The starting design is a nanobody, and its target is a HesA/MoeB/ThiF family protein from Nitrospirota, possibly just one domain of it. Every structure and binding outcome here comes from prediction, and none has been measured.

Target sequence: MMLQGFTMEHQQKLKASTALIAGVGGLGGTAALYLAMAGIGKMVFIHSGDLTLSNMNRQILMKHGWIGKSRVIQAKKTITEINPDVDVEIIDERFTEQNVGRFLDGTDIVLSARPNFHERRLLNRACVDNKVPMVEAAMNGMEGYLFNIVPGMTPCLNCVFPDDNPEWEELGFAVLGAVSGTLGCMMSIEAIKLLTGYGKPLRSEMLVFNTMNMDFRKLKTLKDAQCKVCGR

Starting nanobody: QVQLVETGGGLVQPGGSLRLSCTASGFTLSNFRVTWYRQAPGKQRELVAVIRPARDTTNYTDSVRGRFTISRDNTKNMVYLQMNSLKPEDTAVYYCNVATINSWGQGTQVTVSS

The predicted pose of the binder on its target:
Amino acid sequence: MMLQGFTMEHQQKLKASTALIAGVGGLGGTAALYLAMAGIGKMVFIHSGDLTLSNMNRQILMKHGWIGKSRVIQAKKTITEINPDVDVEIIDERFTEQNVGRFLDGTDIVLSARPNFHERRLLNRACVDNKVPMVEAAMNGMEGYLFNIVPGMTPCLNCVFPDDNPEWEELGFAVLGAVSGTLGCMMSIEAIKLLTGYGKPLRSEMLVFNTMNMDFRKLKTLKDAQCKVCGR
Amino acid sequence: QVQLVETGGGLVQPGGSLRLSCTASGFTLSNFRVTWYRQAPGKQRELVAVIRPARDTTNYTDSVRGRFTISRDNTKNMVYLQMNSLKPEDTAVYYCNVATINSWGQGTQVTVSS
């Protein structure tokens, strides 16, 4: 590794790490690609369903020959071709209250890339309860946000978005896959920093951006002492 | 100010045992993945053992698997490394680390020599 300040011990930490990629779409697929190229030891892909033609504008791990077939199987094949040393486990399921906790055993970080807040809140609760860091990112059109949830240190998802607004309930308007690719790359950077200690991850800060005009800002996030998830 | 402090190092004969301790102040250690590293003379630091907060799941580098045990005591805000069947190649400075907050201890010397 030629990167200044990134040492063999950082590389060993990354190799010893397992990331759960919750959704291998535009965000999670891009993040998984760059985590694999960086030499993460293991990734677990969780995404239900089959590849559709509309996915092809942003889902960088997918190939046309797999339209109508399992997304997680194709994603694993793509990653294995790029770096055969990465251990990839696939789970073709949706998150539920009953299953999310078991997926976190042996997991060092979760990349939150589901298209709806219901699944994101399930992930948030499970990560807080199990003390697993989570990289939370979402996009809408040309806009997006990114922040880290470090249980015991930072506000959780429910502190930042306590209920009900804003509602990014639908998978974002994915007309421009480059926006999801940008955000997925930033998710992988935050994951590497949290896993290894290299650099300074976002802590109690949220990056908000609008790529229409390239406006990027950091906002402080505030912990709710009364939060039903992380305040107890 | 967050701080990690390693203790328990020393000189021991081959086949002997030591228990290293990592004590945290300024934060709750049970919330974090804790890693033990070691650095032998003239070598790079290498990962030895990991303990995760979820169910205290662990992992070890191959050269210590079966001989070393990482554990934690949340009531004392401590993580331990029990080292059994020590070999001369285990001679190193041992460090504990919490990567998510980029916190390192100062290290404790372990010397295995007849």

Numbering runs sequentially along each chain, without an antibody numbering scheme. The nanobody's framework lies against a target helix carrying Glu9, Gln12 and Lys13. Its CDR2 loop faces the target's acidic Asp105 and Asp108, while CDR1 and CDR3 reach toward Lys131, Met153 and Arg203. All mutations are in the nanobody, and each variant is compared with the parent, the best design so far.

## Arg52 and Thr100

Arg52 in CDR2 rests against the target's Gly106 and forms a salt bridge with Asp108. Thr100 in CDR3 hydrogen-bonds through its backbone to the target's Arg203. What would you expect from Arg52 to Thr plus Thr100 to Leu?

Result: A steep decline in predicted binding, with no reliable placement on the target. Threonine cannot replace the salt bridge, a plausible cause, though leucine may contribute.

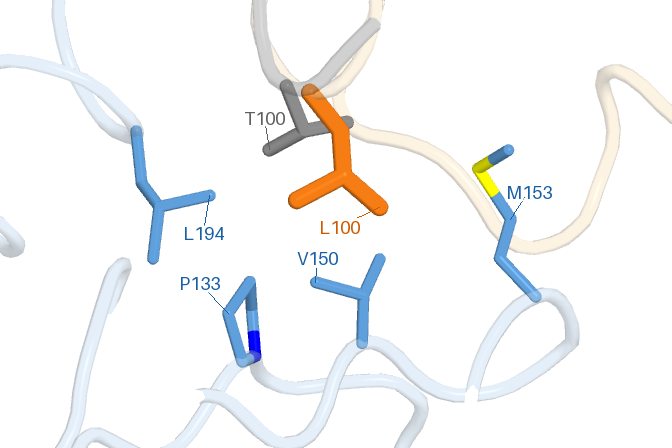
Thr100 to Leu, overlaid on the parent's pose near Pro133, Val150, Met153 and Leu194, with the old side chain gray, the new one orange and target residues blue. Only one of the repeated predictions is pictured each time, with dashes for its possible hydrogen bonds; some don't hold up in repeat predictions, and the text doesn't count them.

## Asn31 and Thr100

Asn31 in CDR1 leans on the target's Lys131, and Thr100 has its backbone bond to Arg203. Can Asn31 to Ser with Thr100 to Asn out-bind the parent?

Result: No, it is predicted to fall far short, and its docking is uncertain. Both positions stay polar, so shape may matter, but either mutation could be responsible.

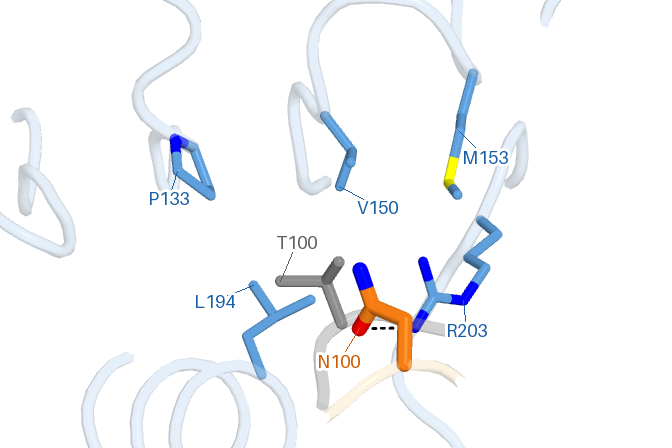
Thr100 to Asn, with the target's Val150, Met153 and Arg203.

## Thr57 and Asn102

Thr57 in CDR2 grazes the target's Gly106, and Asn102 in CDR3 brushes Gly197 and Arg203. Do Thr57 to Ser and Asn102 to Thr favor or disfavor the complex?

Result: Strongly disfavored in the model, which finds no convincing arrangement. Such light contacts do not explain so large a drop.

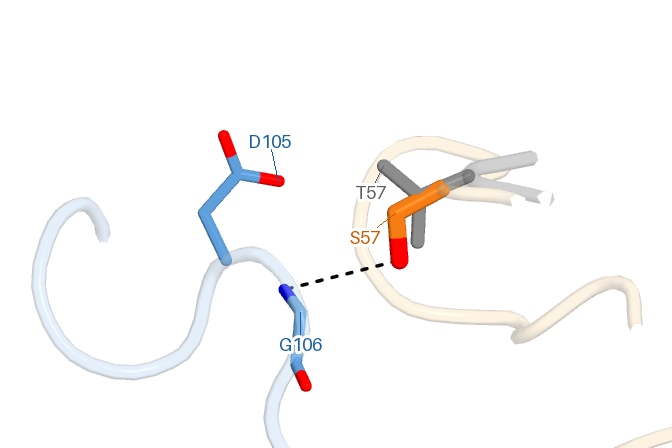
Thr57 to Ser, beside the target's Asp105 and Gly106.

## Asp56

Asp56 sits in CDR2 without any lasting contact with the target. Is there a binding benefit from Asp56 to Gly?

Result: Yes, a predicted benefit, and this variant becomes the parent. Glycine makes no steady contact either, so the effect is probably indirect. It may ease the loop's turn, or help by removing a negative charge from a loop facing acidic target residues.

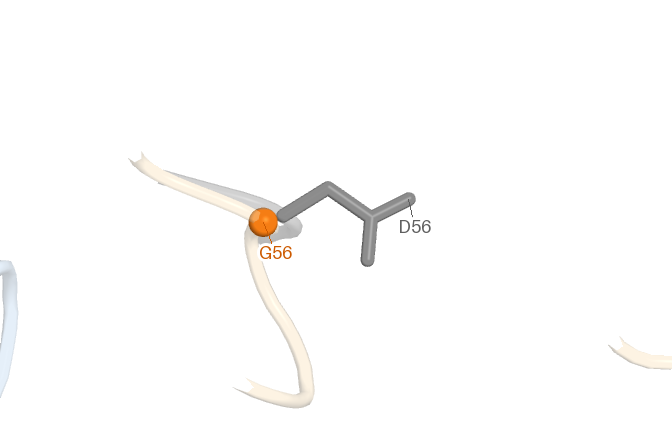
Asp56 to Gly, with no target residue near enough to draw.

## Ala54

Ala54 in CDR2 nestles against the target's Asn130. How would you expect binding to respond to Ala54 to His?

Result: A predicted decline. Histidine touches and hydrogen-bonds to both Asp105 and Asn130 on the target, yet the design does worse. Fitting a bulky polar ring here may cost more than those bonds repay.

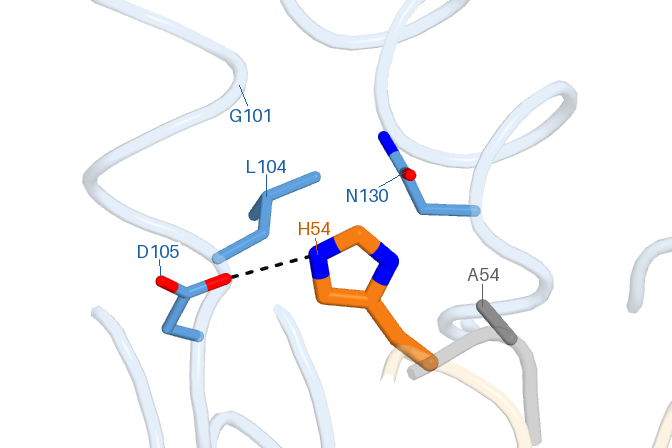
Ala54 to His, among the target's Gly101, Leu104, Asp105 and Asn130.

## Arg33

Arg33 in CDR1 forms a salt bridge with the target's Asp108 and hydrogen-bonds to Ser17 and the Leu195 backbone. It also presses against the target's Lys13, another positive charge. Can Arg33 to His beat the parent?

Result: No, it trails badly in the prediction, with no dependable binding position. The rigid ring may fit poorly where a flexible arginine could thread between neighbors.

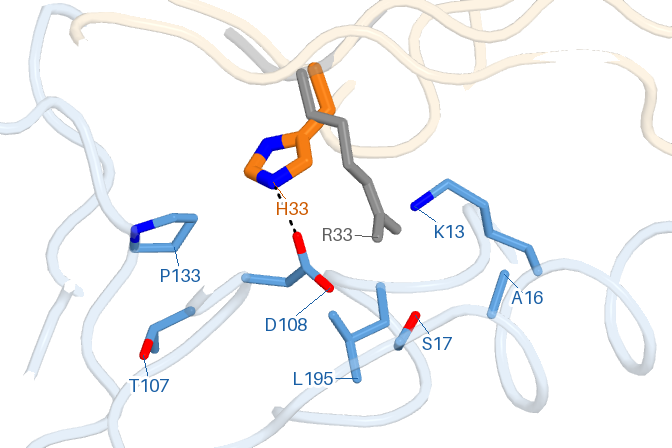
Arg33 to His, with the target's Lys13, Ser17, Asp108 and Leu195.

## Ala54 again

The parent still has Ala54 against the target's Asn130. Does Ala54 to Val favor or disfavor complex formation?

Result: Neither; predicted binding is about the same, and alanine stays. Valine keeps the Asn130 contact and also reaches the target's Lys131. The site seems to accept a compact nonpolar group more readily than histidine, without rewarding the extra contact.

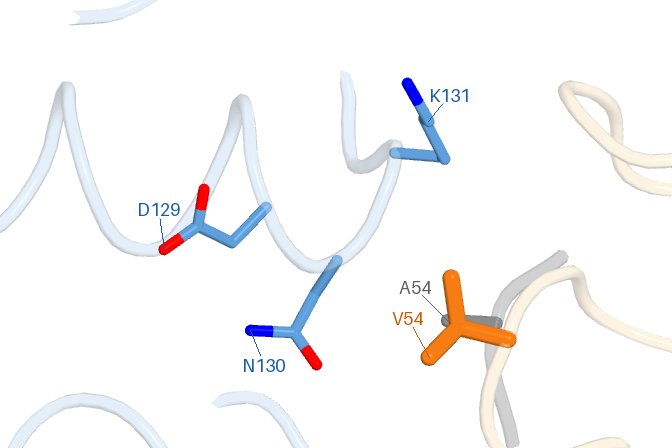
Ala54 to Val, next to the target's Asp129, Asn130 and Lys131.

## Phe27 and Phe32

In CDR1, Phe27 has no consistent target contact, while Phe32 lies against the target's Met153. Is anything gained from Phe27 to Pro with Phe32 to Arg?

Result: Nothing. The pair is a major predicted liability, leaving the complex ill-defined. Arginine puts a charge beside a greasy methionine, and proline could distort the loop; either might be enough.

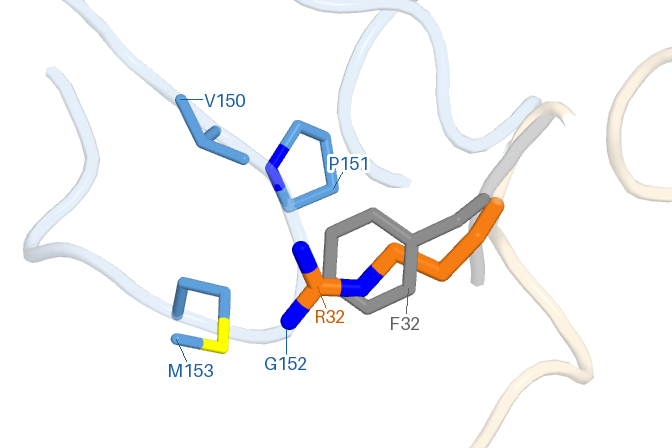
Phe32 to Arg, overlaid on the parent's pose near the target's Val150, Pro151, Gly152 and Met153.

## Pro53 and Thr100

Pro53 in CDR2 sits against the target's Lys131, and Thr100 bonds to Arg203. What do you anticipate from Pro53 to Ala and Thr100 to Ser?

Result: A sharp fall in computed binding, with no trustworthy docking. Losing proline may loosen CDR2. Serine retains the backbone that bonds to Arg203 but lacks threonine's branch, which may help shape CDR3. Their effects cannot be separated.

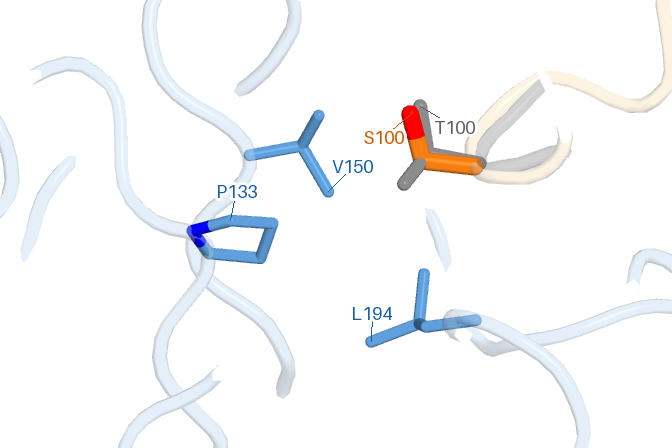
Thr100 to Ser, near the target's Pro133, Val150 and Leu194.

## Ser30 and Arg33

Ser30 in CDR1 only skims the target's Lys131. Arg33 has its salt bridge to Asp108 and its hydrogen bonds, along with the like-charged neighbor Lys13. Can Ser30 to Gly with Arg33 to Ala out-bind the parent?

Result: Yes, in the prediction it can, and both mutations join Gly56 in the new parent. Gly30 still skims Lys131, while Ala33 makes no stable contact. The nanobody's Asn59 gains a hydrogen bond to the target's Ala16 backbone. Meanwhile, its Thr35 and Tyr37 stop packing against Lys13, and Asn97 loses its bond to that lysine.

Relieving repulsion from Lys13 may help, but histidine should also have reduced that, so alanine's small size could matter too. Gly30 may share the credit, since neither mutation is tested alone.

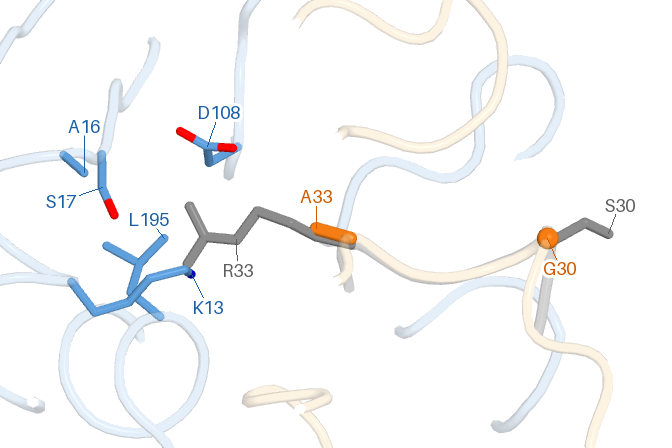
Arg33 to Ala and Ser30 to Gly, with the target's Lys13, Ala16, Ser17, Asp108 and Leu195.

## Asn31 and Arg52

Asn31 touches the target's Lys131. In this parent, Arg52 hydrogen-bonds to the Gly106 backbone as well as pairing with Asp108. Is the complex favored by Asn31 to Ile and Arg52 to Tyr?

Result: It is heavily disfavored in the model, and no clear binding mode emerges. Tyrosine offers Asp108 no positive charge, a likely cost, although isoleucine may also be unwelcome.

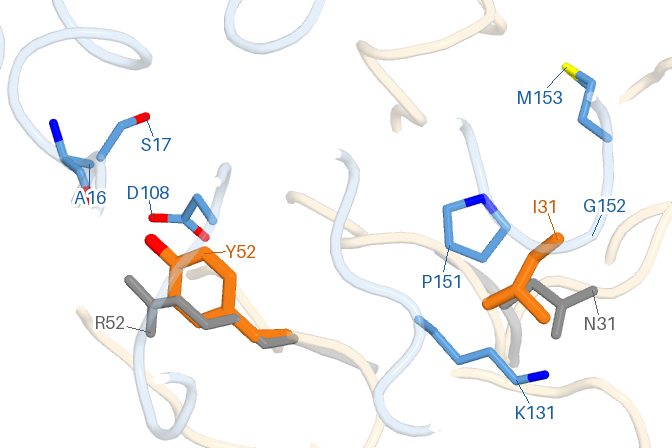
Asn31 to Ile and Arg52 to Tyr, overlaid on the parent's pose near the target's Asp108, Lys131 and Met153.

## Arg52 and Thr57

Arg52 holds the target's Gly106 and Asp108, and Thr57 now also rests on Gly106. Does Arg52 to Tyr with Thr57 to Ile bring any benefit?

Result: None. Predicted binding is far worse, and the placement is unreliable. Tyr52 is common to this variant and the previous one, which casts suspicion on it without clearing either isoleucine.

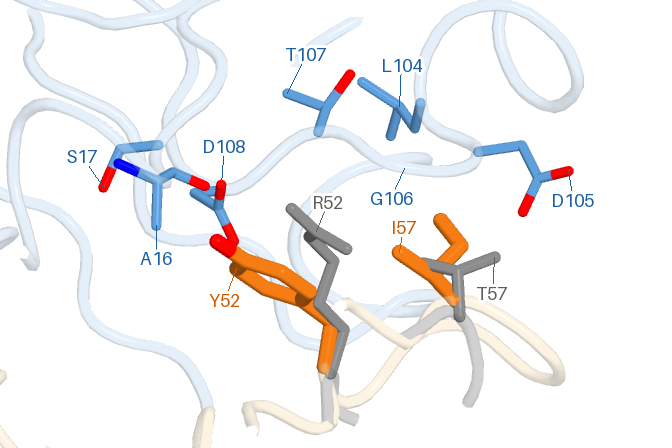
Arg52 to Tyr and Thr57 to Ile, overlaid on the parent's pose near the target's Asp105, Gly106 and Asp108.

## Arg52 and Asn102

Arg52 bridges to the target's Asp108, while Asn102 now sits against Gly197. What should follow from Arg52 to Lys plus Asn102 to Tyr?

Result: A large predicted decline, with no credible docked position. Lysine keeps the charge but lacks arginine's forked tip, which may be needed to engage Gly106 and Asp108 together. Tyrosine could also crowd Gly197.

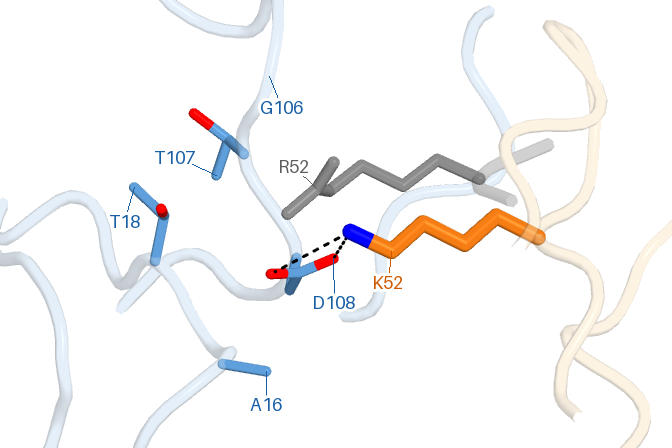
Arg52 to Lys, with the target's Gly106, Thr107 and Asp108.

## Thr28

Thr28 in CDR1 makes no persistent contact with the target. Can Thr28 to Asn outdo the parent?

Result: No, it is a predicted tie, so threonine stays. Asn28 also stays clear of the target. Elsewhere, the nanobody's Arg55 gains a hydrogen bond to the target's Gly101 backbone and Asn59 loses its bond to Ala16, perhaps an even trade.

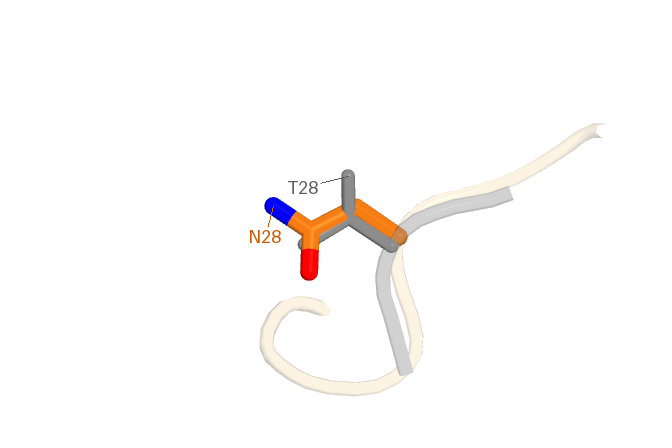
Thr28 to Asn, with no target residue within drawing range.

## What this target wants

The best design carries Ser30 to Gly, Arg33 to Ala and Asp56 to Gly. It is predicted to bind far better than the start, with moderate confidence in the interface.

Final nanobody: QVQLVETGGGLVQPGGSLRLSCTASGFTLGNFAVTWYRQAPGKQRELVAVIRPARGTTNYTDSVRGRFTISRDNTKNMVYLQMNSLKPEDTAVYYCNVATINSWGQGTQVTVSS

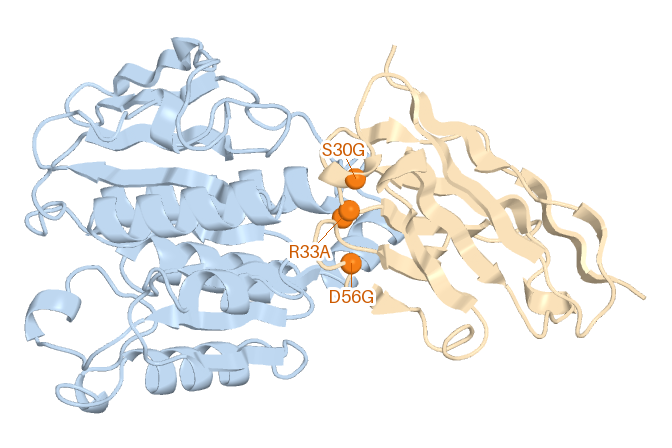
The final complex, with the target pale blue, the nanobody pale orange and the mutated side chains as orange spheres.

The predictions favor arginine at nanobody position 52, facing the target's Gly106 and Asp108, and threonine at 100, whose backbone meets Arg203. Every variant replacing either does far worse, though always alongside a second mutation. Similarly paired evidence supports keeping Asn31 and Pro53 against Lys131, Thr57 against Gly106, Asn102 against Gly197 and a nonpolar Phe32 against Met153.

Other modelled contacts go untested. The nanobody's Tyr37, Leu47 and Val50 cover the target helix, positively charged Arg45 pairs with Glu9, and Ile101 adds hydrophobic contact with Met153.

Elsewhere, the predictions favor small side chains: glycine at 56, alanine or valine at 54, and alanine at 33 together with glycine at 30. They argue against histidine at 33 or 54, and against assuming that more contacts make a better design.